Interviewer: The target is an ATP synthase F1 complex delta/epsilon subunit N-terminal domain-containing protein from unclassified Candidatus Dependentiae.

Target sequence: MSDLLFDLEIVRPSESKKISIFWVDIEGVSGNFVVGPNHSPLISVIKPQSFLIYKTSSNEEVRLEIVGGGIININENGKVVVILDN

Starting antibody Fv, each chain numbered sequentially: VH: EVQLVESGPALVKPTQTLTLTCSFSGFSLSTGNLGVSWIRQPPGKALEWLALIGEGDGKDYITYSSSLKTRLTISKDTSKSQVVLTMTNMDPVDTATYYCARFIGGLYPHVGRIDLWGRGTLVTVSS VL: QPVLTQPPSASGTPGQRVTISCSGSSSNIGDNGVSWYQQVPGTAPKLLIYGNDRRSSGVPDRFSGSKSATSASLAISGLQSEDEADYYCAAADDSDDAVYVFGGGTKLTVL

Predicted complex (target, then binder):
């Protein structure tokens, strides 16, 4: 539906990276959900031993394994940050 | 606890308008790009998707079955955690079990799915 | 045609692997993710697979999904008697405002 891109920042203890994406599908401890551009503010806990799935600007679907869990944060400016435990 | 419960009449006469309410709990349409969908199933027959309403990407969205869209209206009341479906000009062929269900990723066809279903409510259309 | 086509029935014996096909078009299965739903008689459906091959939470790994071009397949390995149910594929269809469509369903009998 939406052709808009937004930045996903993935932060680990050792490194971080920023990726331009169309959407990210998240397995939260309180339920699964999908984040697109202009999502309202949110803080949610990401389930350990789950996957993030996201669609990059080059139309590649990436499946990122989340072993130790983490947090997704969307601030009032629409900035999306995933903070991983490992 | 996440759940959805359908309510409405069990019997409707031909030509009448059916009104169904989906009461849900344990989640909010304003969080996580979630939606509510209606699906029906005539006795012994296949599932038929009817409509979807949700919130995502800073906006509300509604989609209807193309074959039934002139008869369907879906609305939401987020303060009551309810979604309402109306279907006009009921006919005996509309006899079915009607389900409401949570739709994840309604704006994202690659990962869109119905992850939780209500128990359904049987609506019989008969004079 | 926007309707997804499934065989009306399938069968197997306990321990076997069975597959259920779902045939669509470029505007649905070709472009969009496929979901699979299980419906035990007398109950509401439940989600098995979404995004072509992702198992929903709590679904045993003997259920798997795949997609090739405009067709999708649900595979059930190690068939068990409780797998006797109706199975539906579904996908969004882009030809008409991204409506959601179900296949006609497949009744699986465990012999």
């Amino acid at each position: 539906m939406s052709d808009l891109l937004f930045d996903l920042e993935i932060v680990r203890p050792s490194e971080s990276k920023k990726i331009s994406i169309f959407w990210v599908d998240i397995e939260g401890v309180s339920g699964n959900f999908v984040v697109g551009p202009n999502h309202s503010p949110l803080i949610s806990v990401i389930k350990p031993q789950s996957f993030l799935i996201y669609k990059t600007s080059s139309n590649e679907e990436v499946r990122l394994e989340i072993v130790g869990g983490g947090i997704i944060n969307i601030n009032e400016n629409g900035k999306v940050v995933v903070i991983l435990d490992n | 606890e996440v759940q959805l419960v359908e309510s409405g009449p069990a019997l409707v006469k031909p030509t009448q308008t059916l009104t169904l309410t989906c009461s849900f709990s344990g989640f909010s349409l304003s969080t996580g790009n979630l939606g509510v969908s209606w699906i029906r199933q005539p006795p012994g027959k296949a599932l038929e998707w009817l409509a979807l309403i949700g919130e995502g990407d800073g906006k509300d969205y509604i989609t209807y079955s193309s074959s039934l869209k002139t008869r369907l209206t879906i609305s939401k009341d987020t303060s009551k955690s309810q979604v309402v479906l109306t279907m006009t000009n009921m006919d005996p062929v509309d006899t079915a079990t009607y389900y409401c269900a949570r739709f994840i990723g309604g704006l994202y066809p690659h990962v869109g799915r119905i992850d939780l279903w209500g128990r359904g409510t049987l609506v019989t259309v008969s004079s | 045609q926007p309707v997804l086509t499934q065989p009306p029935s399938a069968s197997g014996t306990p321990g076997q692997r069975v597959t259920i096909s779902c045939s669509g078009s470029s505007s649905n299965i070709g472009d969009n993710g496929v979901s699979w739903y299980q419906q035990v008689p007398g109950t509401a459906p439940k989600l098995l697979i979404y995004g072509n091959d992702r198992r929903s939470s709590g679904v045993p790994d003997r259920f798997s999904g795949s997609k090739s071009a405009t067709s999708a397949s649900l595979a059930i390995s190690g068939l068990q008697s409780e797998d006797e149910a109706d199975y539906y594929c579904a996908a969004a269809d882009d030809s008409d405002d991204a409506v959601y469509v179900f296949g006609g369903g497949t009744k699986l009998t465990v012999l």

Designer: Every structure and outcome here comes from computation, not measurement.

Interviewer: HC Asn33 hydrogen-bonds to the backbone of target Val34, and HC Tyr108 packs against target Trp23, Val34 and Gly36. What do HC Asn33Gln and Tyr108Val do together?

Designer: They rank far worse. The glutamine trades Val34 for target His39, and the valine misses Gly36. Either the lost bond or the missing ring could be responsible.

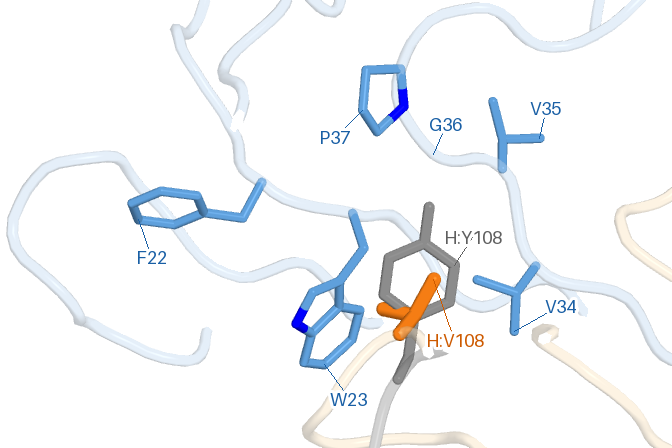
HC Tyr108Val near target Trp23, Val34 and Gly36, with the old side chain gray, the new one orange and the target blue. Here and below, any dashes link polar atoms that lie close in one sampled model; the text goes by what most predictions agree on, which may be fewer bonds.

Interviewer: And HC Gly105Ala with LC Arg54His? The glycine grazes target Val34. The arginine forms a salt bridge with target Glu27 and lies against Ile53 and the like-charged Arg63.

Designer: That variant comes out far behind in the prediction, with no reliable pose. Histidine probably lacks the reach and charge for that bridge, though alanine may also crowd the loop.

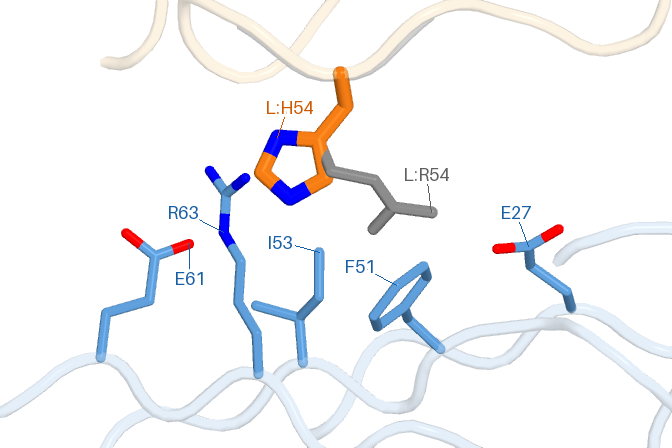
LC Arg54His, overlaid on the baseline pose, near target Glu27, Ile53 and Arg63.

Interviewer: HC Gly32 makes a backbone hydrogen bond with target His39, next to the bond from HC Asn33 to target Val34. What about HC Gly32Tyr plus Asn33Lys?

Designer: The pair is predicted to be severely damaging, and the placement becomes uncertain. Two large side chains may not fit so close to the target.

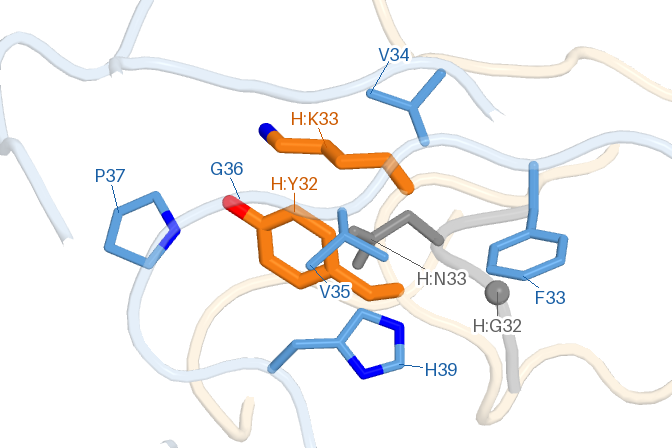
HC Gly32Tyr and Asn33Lys, overlaid on the baseline pose, near target Val34 and His39.

Interviewer: HC Leu34 brushes target Asn32 and Phe33, while HC Tyr108 covers target Trp23, Val34 and Gly36. How do HC Leu34Asp and Tyr108Thr fare?

Designer: They rank much worse, without a dependable pose. Both give up hydrophobic surface, which may matter, but their effects can't be separated.

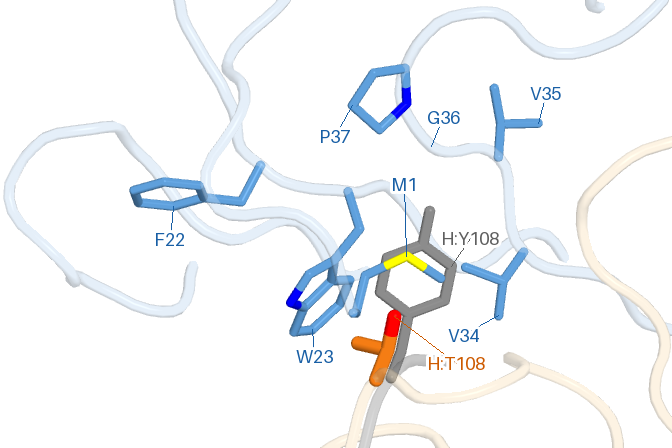
HC Tyr108Thr near target Trp23, Val34 and Gly36.

Interviewer: What about HC Asp57Glu alone? The aspartate rests on target Gly36 and Pro37.

Designer: It comes out ahead in the prediction and becomes the baseline. Glutamate keeps the Pro37 contact and hydrogen-bonds to target Ser2, while HC Ser30 gains a backbone bond with target Ser40. The charge is unchanged, so the extra reach probably helps.

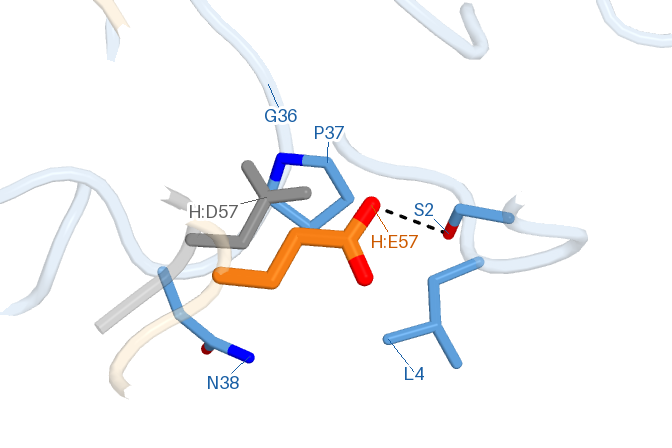
HC Asp57Glu near target Ser2, Gly36 and Pro37.

Interviewer: HC Asn33 still bonds to target Val34, and HC Ile104 packs against target Asn32 and Phe33. What happens with HC Asn33Arg and Ile104Val?

Designer: The ranking is far worse. Arginine only skims Val34, valine loses Phe33, and the recent bonds to target Ser2 and Ser40 disappear. The bulky arginine may displace the loops, though the smaller valine could contribute.

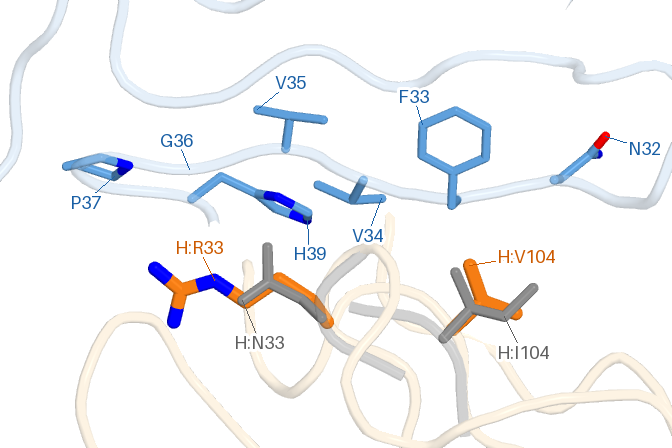
HC Asn33Arg and Ile104Val near target Asn32, Phe33 and Val34.

Interviewer: HC Ser30 has that backbone bond with target Ser40, and HC Thr31 lightly touches target His39 and Leu42. And HC Ser30Asn with Thr31Gly?

Designer: They are predicted to be advantageous, and both carry forward. HC Asn30 only grazes Ser40, but HC Gly31 makes backbone bonds with His39 and Ser40 as HC Gly32 loses its own. Glycine may let the loop settle closer, although neither substitution is tested alone.

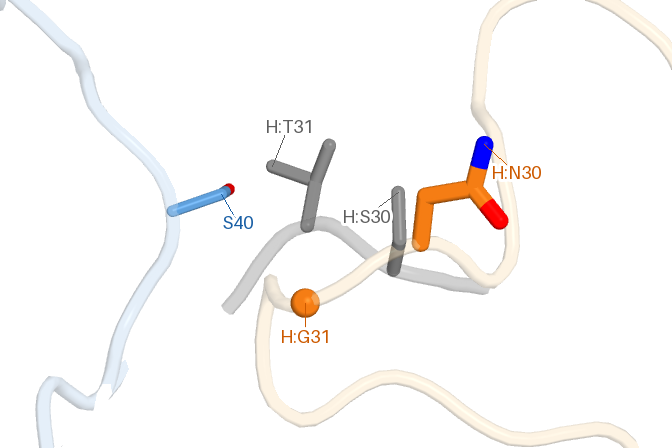
HC Ser30Asn and Thr31Gly near target Ser40, with the old binder overlaid on the new pose.

Interviewer: How about HC Asn33Asp with LC Arg55Tyr? The asparagine bonds to target Val34, and the arginine hardly meets target Asn32.

Designer: They are predicted to be tolerated, ranking about level, so the baseline stays. Aspartate bonds to the backbone of target Gly36 and packs against His39, and the tyrosine makes a backbone bond with target Asn32. These gains may simply offset the lost bond.

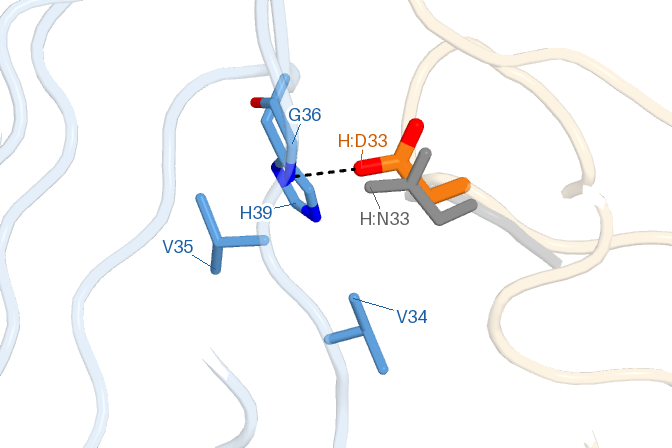
HC Asn33Asp near target Val34, Gly36 and His39.

Interviewer: HC Gly31 bonds to target His39 and Ser40, and HC Ile104 now only brushes target Asn32 and Val34. What do HC Gly31Ser and Ile104Pro give?

Designer: A variant that ranks far worse. Serine loses those backbone bonds, while proline keeps only faint contacts. That fits a preference for glycine at HC 31, but proline could also distort its own loop.

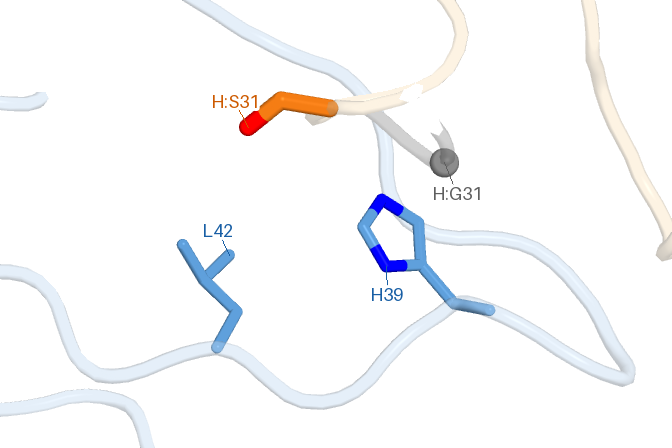
HC Gly31Ser near target His39 and Leu42, with the old binder overlaid on the new pose.

Interviewer: HC Val111 sits against target Trp23 and Asp25. What does HC Val111Ser do?

Designer: It falls far behind in the prediction. Serine retains only Trp23, HC His110 loses its contact with that ring, and LC Tyr50 loses its bond to Asp25. Valine's nonpolar bulk seems to support the whole patch.

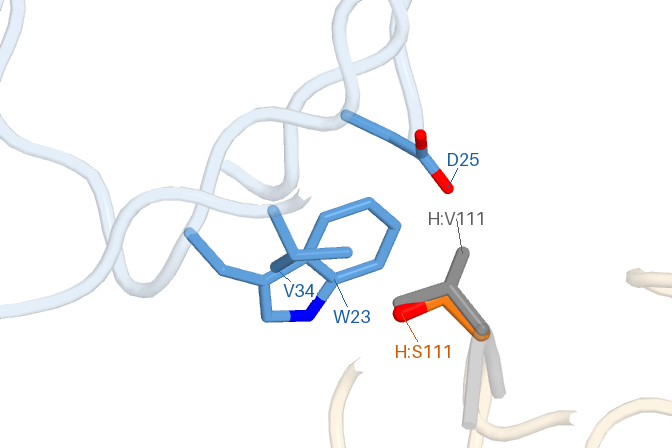
HC Val111Ser near target Trp23 and Asp25.

Interviewer: And HC Gly105Ala with LC Tyr50Glu? The glycine grazes target Val34, and the framework tyrosine both packs against and hydrogen-bonds to target Asp25 and Asn32.

Designer: They are predicted to be highly damaging, leaving no trustworthy pose. Glutamate would probably repel Asp25, but the alanine appears in both variants that change HC 105 and could also be responsible.

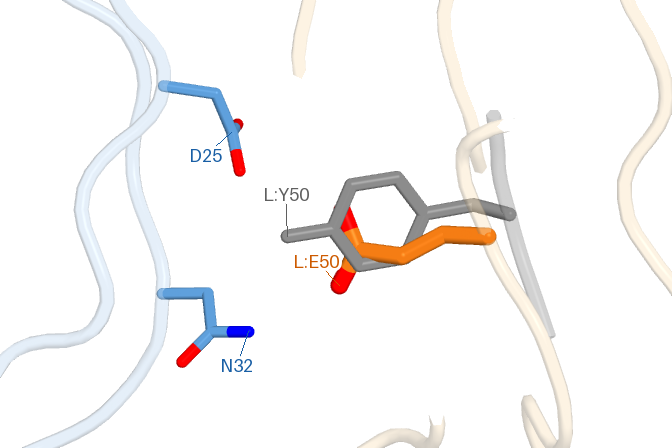
LC Tyr50Glu, overlaid on the baseline pose, near target Asp25 and Asn32.

Interviewer: What if HC Asn33Thr alone replaces the asparagine that bonds to the backbone of target Val34?

Designer: It ranks far worse. Threonine keeps the bond and even adds packing, so the local contacts don't explain it. Bonds to target Asp25 and Asn32 vanish elsewhere, hinting that the branched side chain shifts the fit.

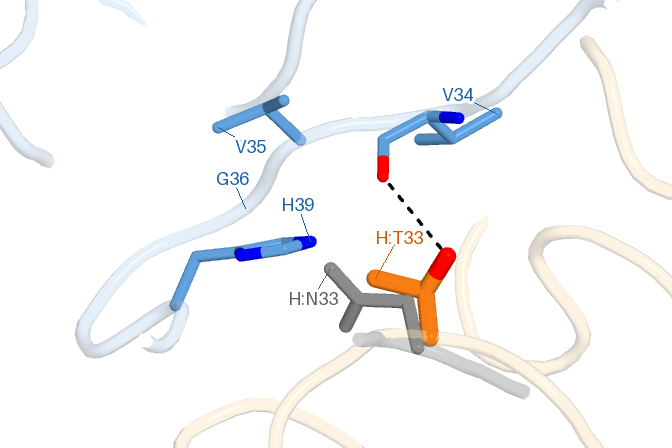
HC Asn33Thr near target Val34, Gly36 and His39.

Interviewer: HC Gly32 now skims target Val34, His39 and Ser40, and HC Asn33 bonds to Val34. How do HC Gly32Asn and Asn33Asp fare?

Designer: They come out ahead in the prediction, making a new baseline. Aspartate again engages target Gly36 and His39, HC Asn32 touches only lightly, and HC Ile104 packs onto Val34. The asparagine may shape the loop for aspartate, but the contacts don't show why this pairing outdoes the earlier one.

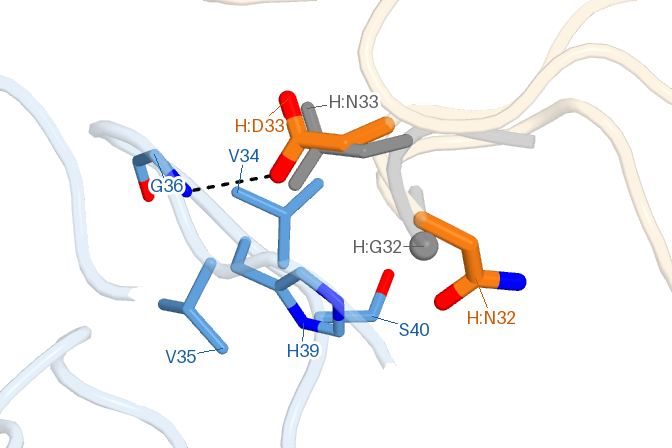
HC Gly32Asn and Asn33Asp near target Gly36, His39 and Ser40.

Interviewer: HC Arg113 forms a salt bridge with target Asp25. What about HC Arg113Thr?

Designer: It is predicted to be very damaging, and no convincing pose emerges. Short, neutral threonine cannot replace that bridge, which is probably an anchor.

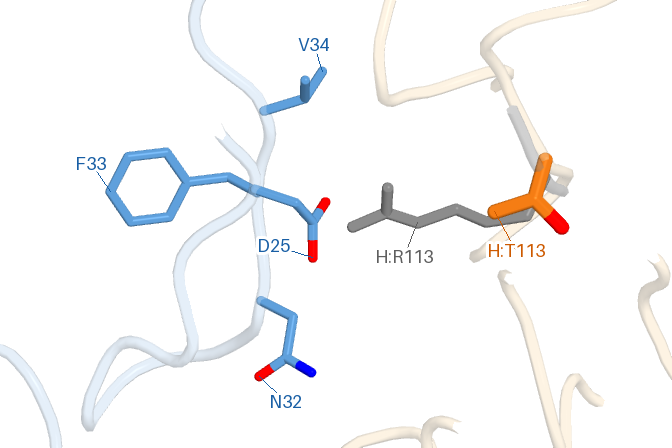
HC Arg113Thr, overlaid on the baseline pose, near target Asp25 and Asn32.

Interviewer: HC Asp33 engages target Gly36 and His39, and LC Ser57 hydrogen-bonds to target Asn32. And HC Asp33Ser with LC Ser57Leu?

Designer: That ranks worse. The new serine makes only glancing contacts, and leucine lies against target Ser30 and Gly31. Each gives up a hydrogen bond, and gains elsewhere apparently don't compensate.

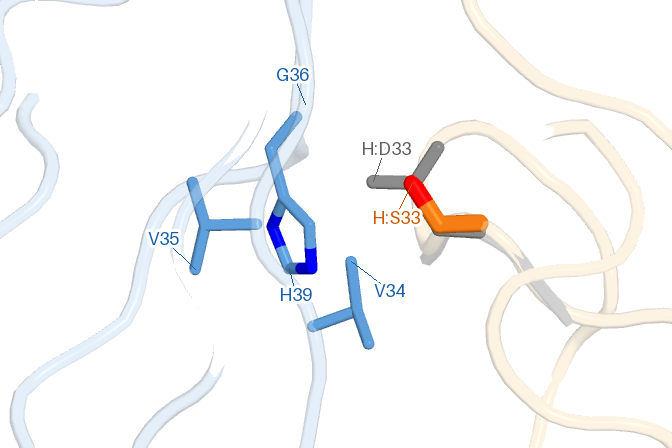
HC Asp33Ser near target Val34, Gly36 and His39.

Interviewer: HC Glu57 bonds to target Ser2 and packs against Leu4 and Pro37. What does the reversion HC Glu57Asp do?

Designer: It lands far behind in the prediction. Aspartate bonds to the backbone of target Gly36 but loses Ser2 and Leu4. HC Gly31 also loses its bonds to target Ser40, and HC Asp33 its bond to Gly36. Length again appears to matter.

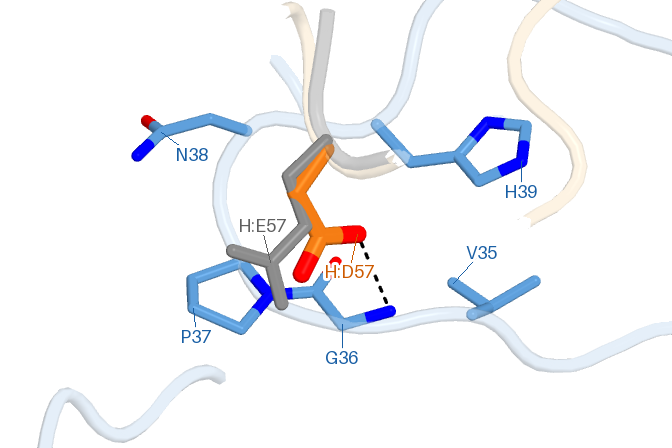
HC Glu57Asp near target Gly36 and Pro37, with the old binder overlaid on the new pose.

Interviewer: Which design ranks best overall?

Designer: The one carrying HC Ser30Asn, Thr31Gly, Gly32Asn, Asn33Asp and Asp57Glu. It ranks far better than the start, with a confidently predicted interface.

Its sequence: VH: EVQLVESGPALVKPTQTLTLTCSFSGFSLNGNDLGVSWIRQPPGKALEWLALIGEGEGKDYITYSSSLKTRLTISKDTSKSQVVLTMTNMDPVDTATYYCARFIGGLYPHVGRIDLWGRGTLVTVSS VL: QPVLTQPPSASGTPGQRVTISCSGSSSNIGDNGVSWYQQVPGTAPKLLIYGNDRRSSGVPDRFSGSKSATSASLAISGLQSEDEADYYCAAADDSDDAVYVFGGGTKLTVL

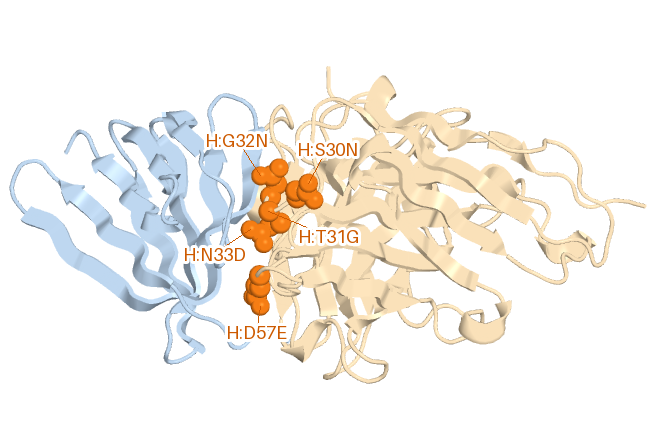
The final complex, target pale blue and binder pale orange, with side chains that differ from the start as orange spheres.

Interviewer: What does this target want from a binder?

Designer: The predictions favor positive charge facing its acidic strand residues: HC Arg113 at Asp25, and LC Arg54 at Asp25 and Glu27. LC Asp53 pairs with target Arg63, and LC Tyr50 and Ser57 supply hydrogen bonds to target Asn32. Around target Trp23 and Val34, they favor nonpolar and aromatic packing from HC Val111, Tyr108, His110 and Ile104.

Along the target loop from Gly36 to Ser40, they favor a close-fitting backbone at HC Gly31, aspartate at HC 33 beside HC Asn32, and a glutamate at HC 57 long enough to reach target Ser2.

The clearest things to avoid are the single substitutions that shorten HC Glu57, remove the HC Arg113 charge, or put serine at HC 111 or threonine at HC 33. Long side chains at HC 33, smaller ones at HC 108, alanine at HC 105 and an acid facing target Asp25 also look unfavorable, though that evidence comes only from paired substitutions.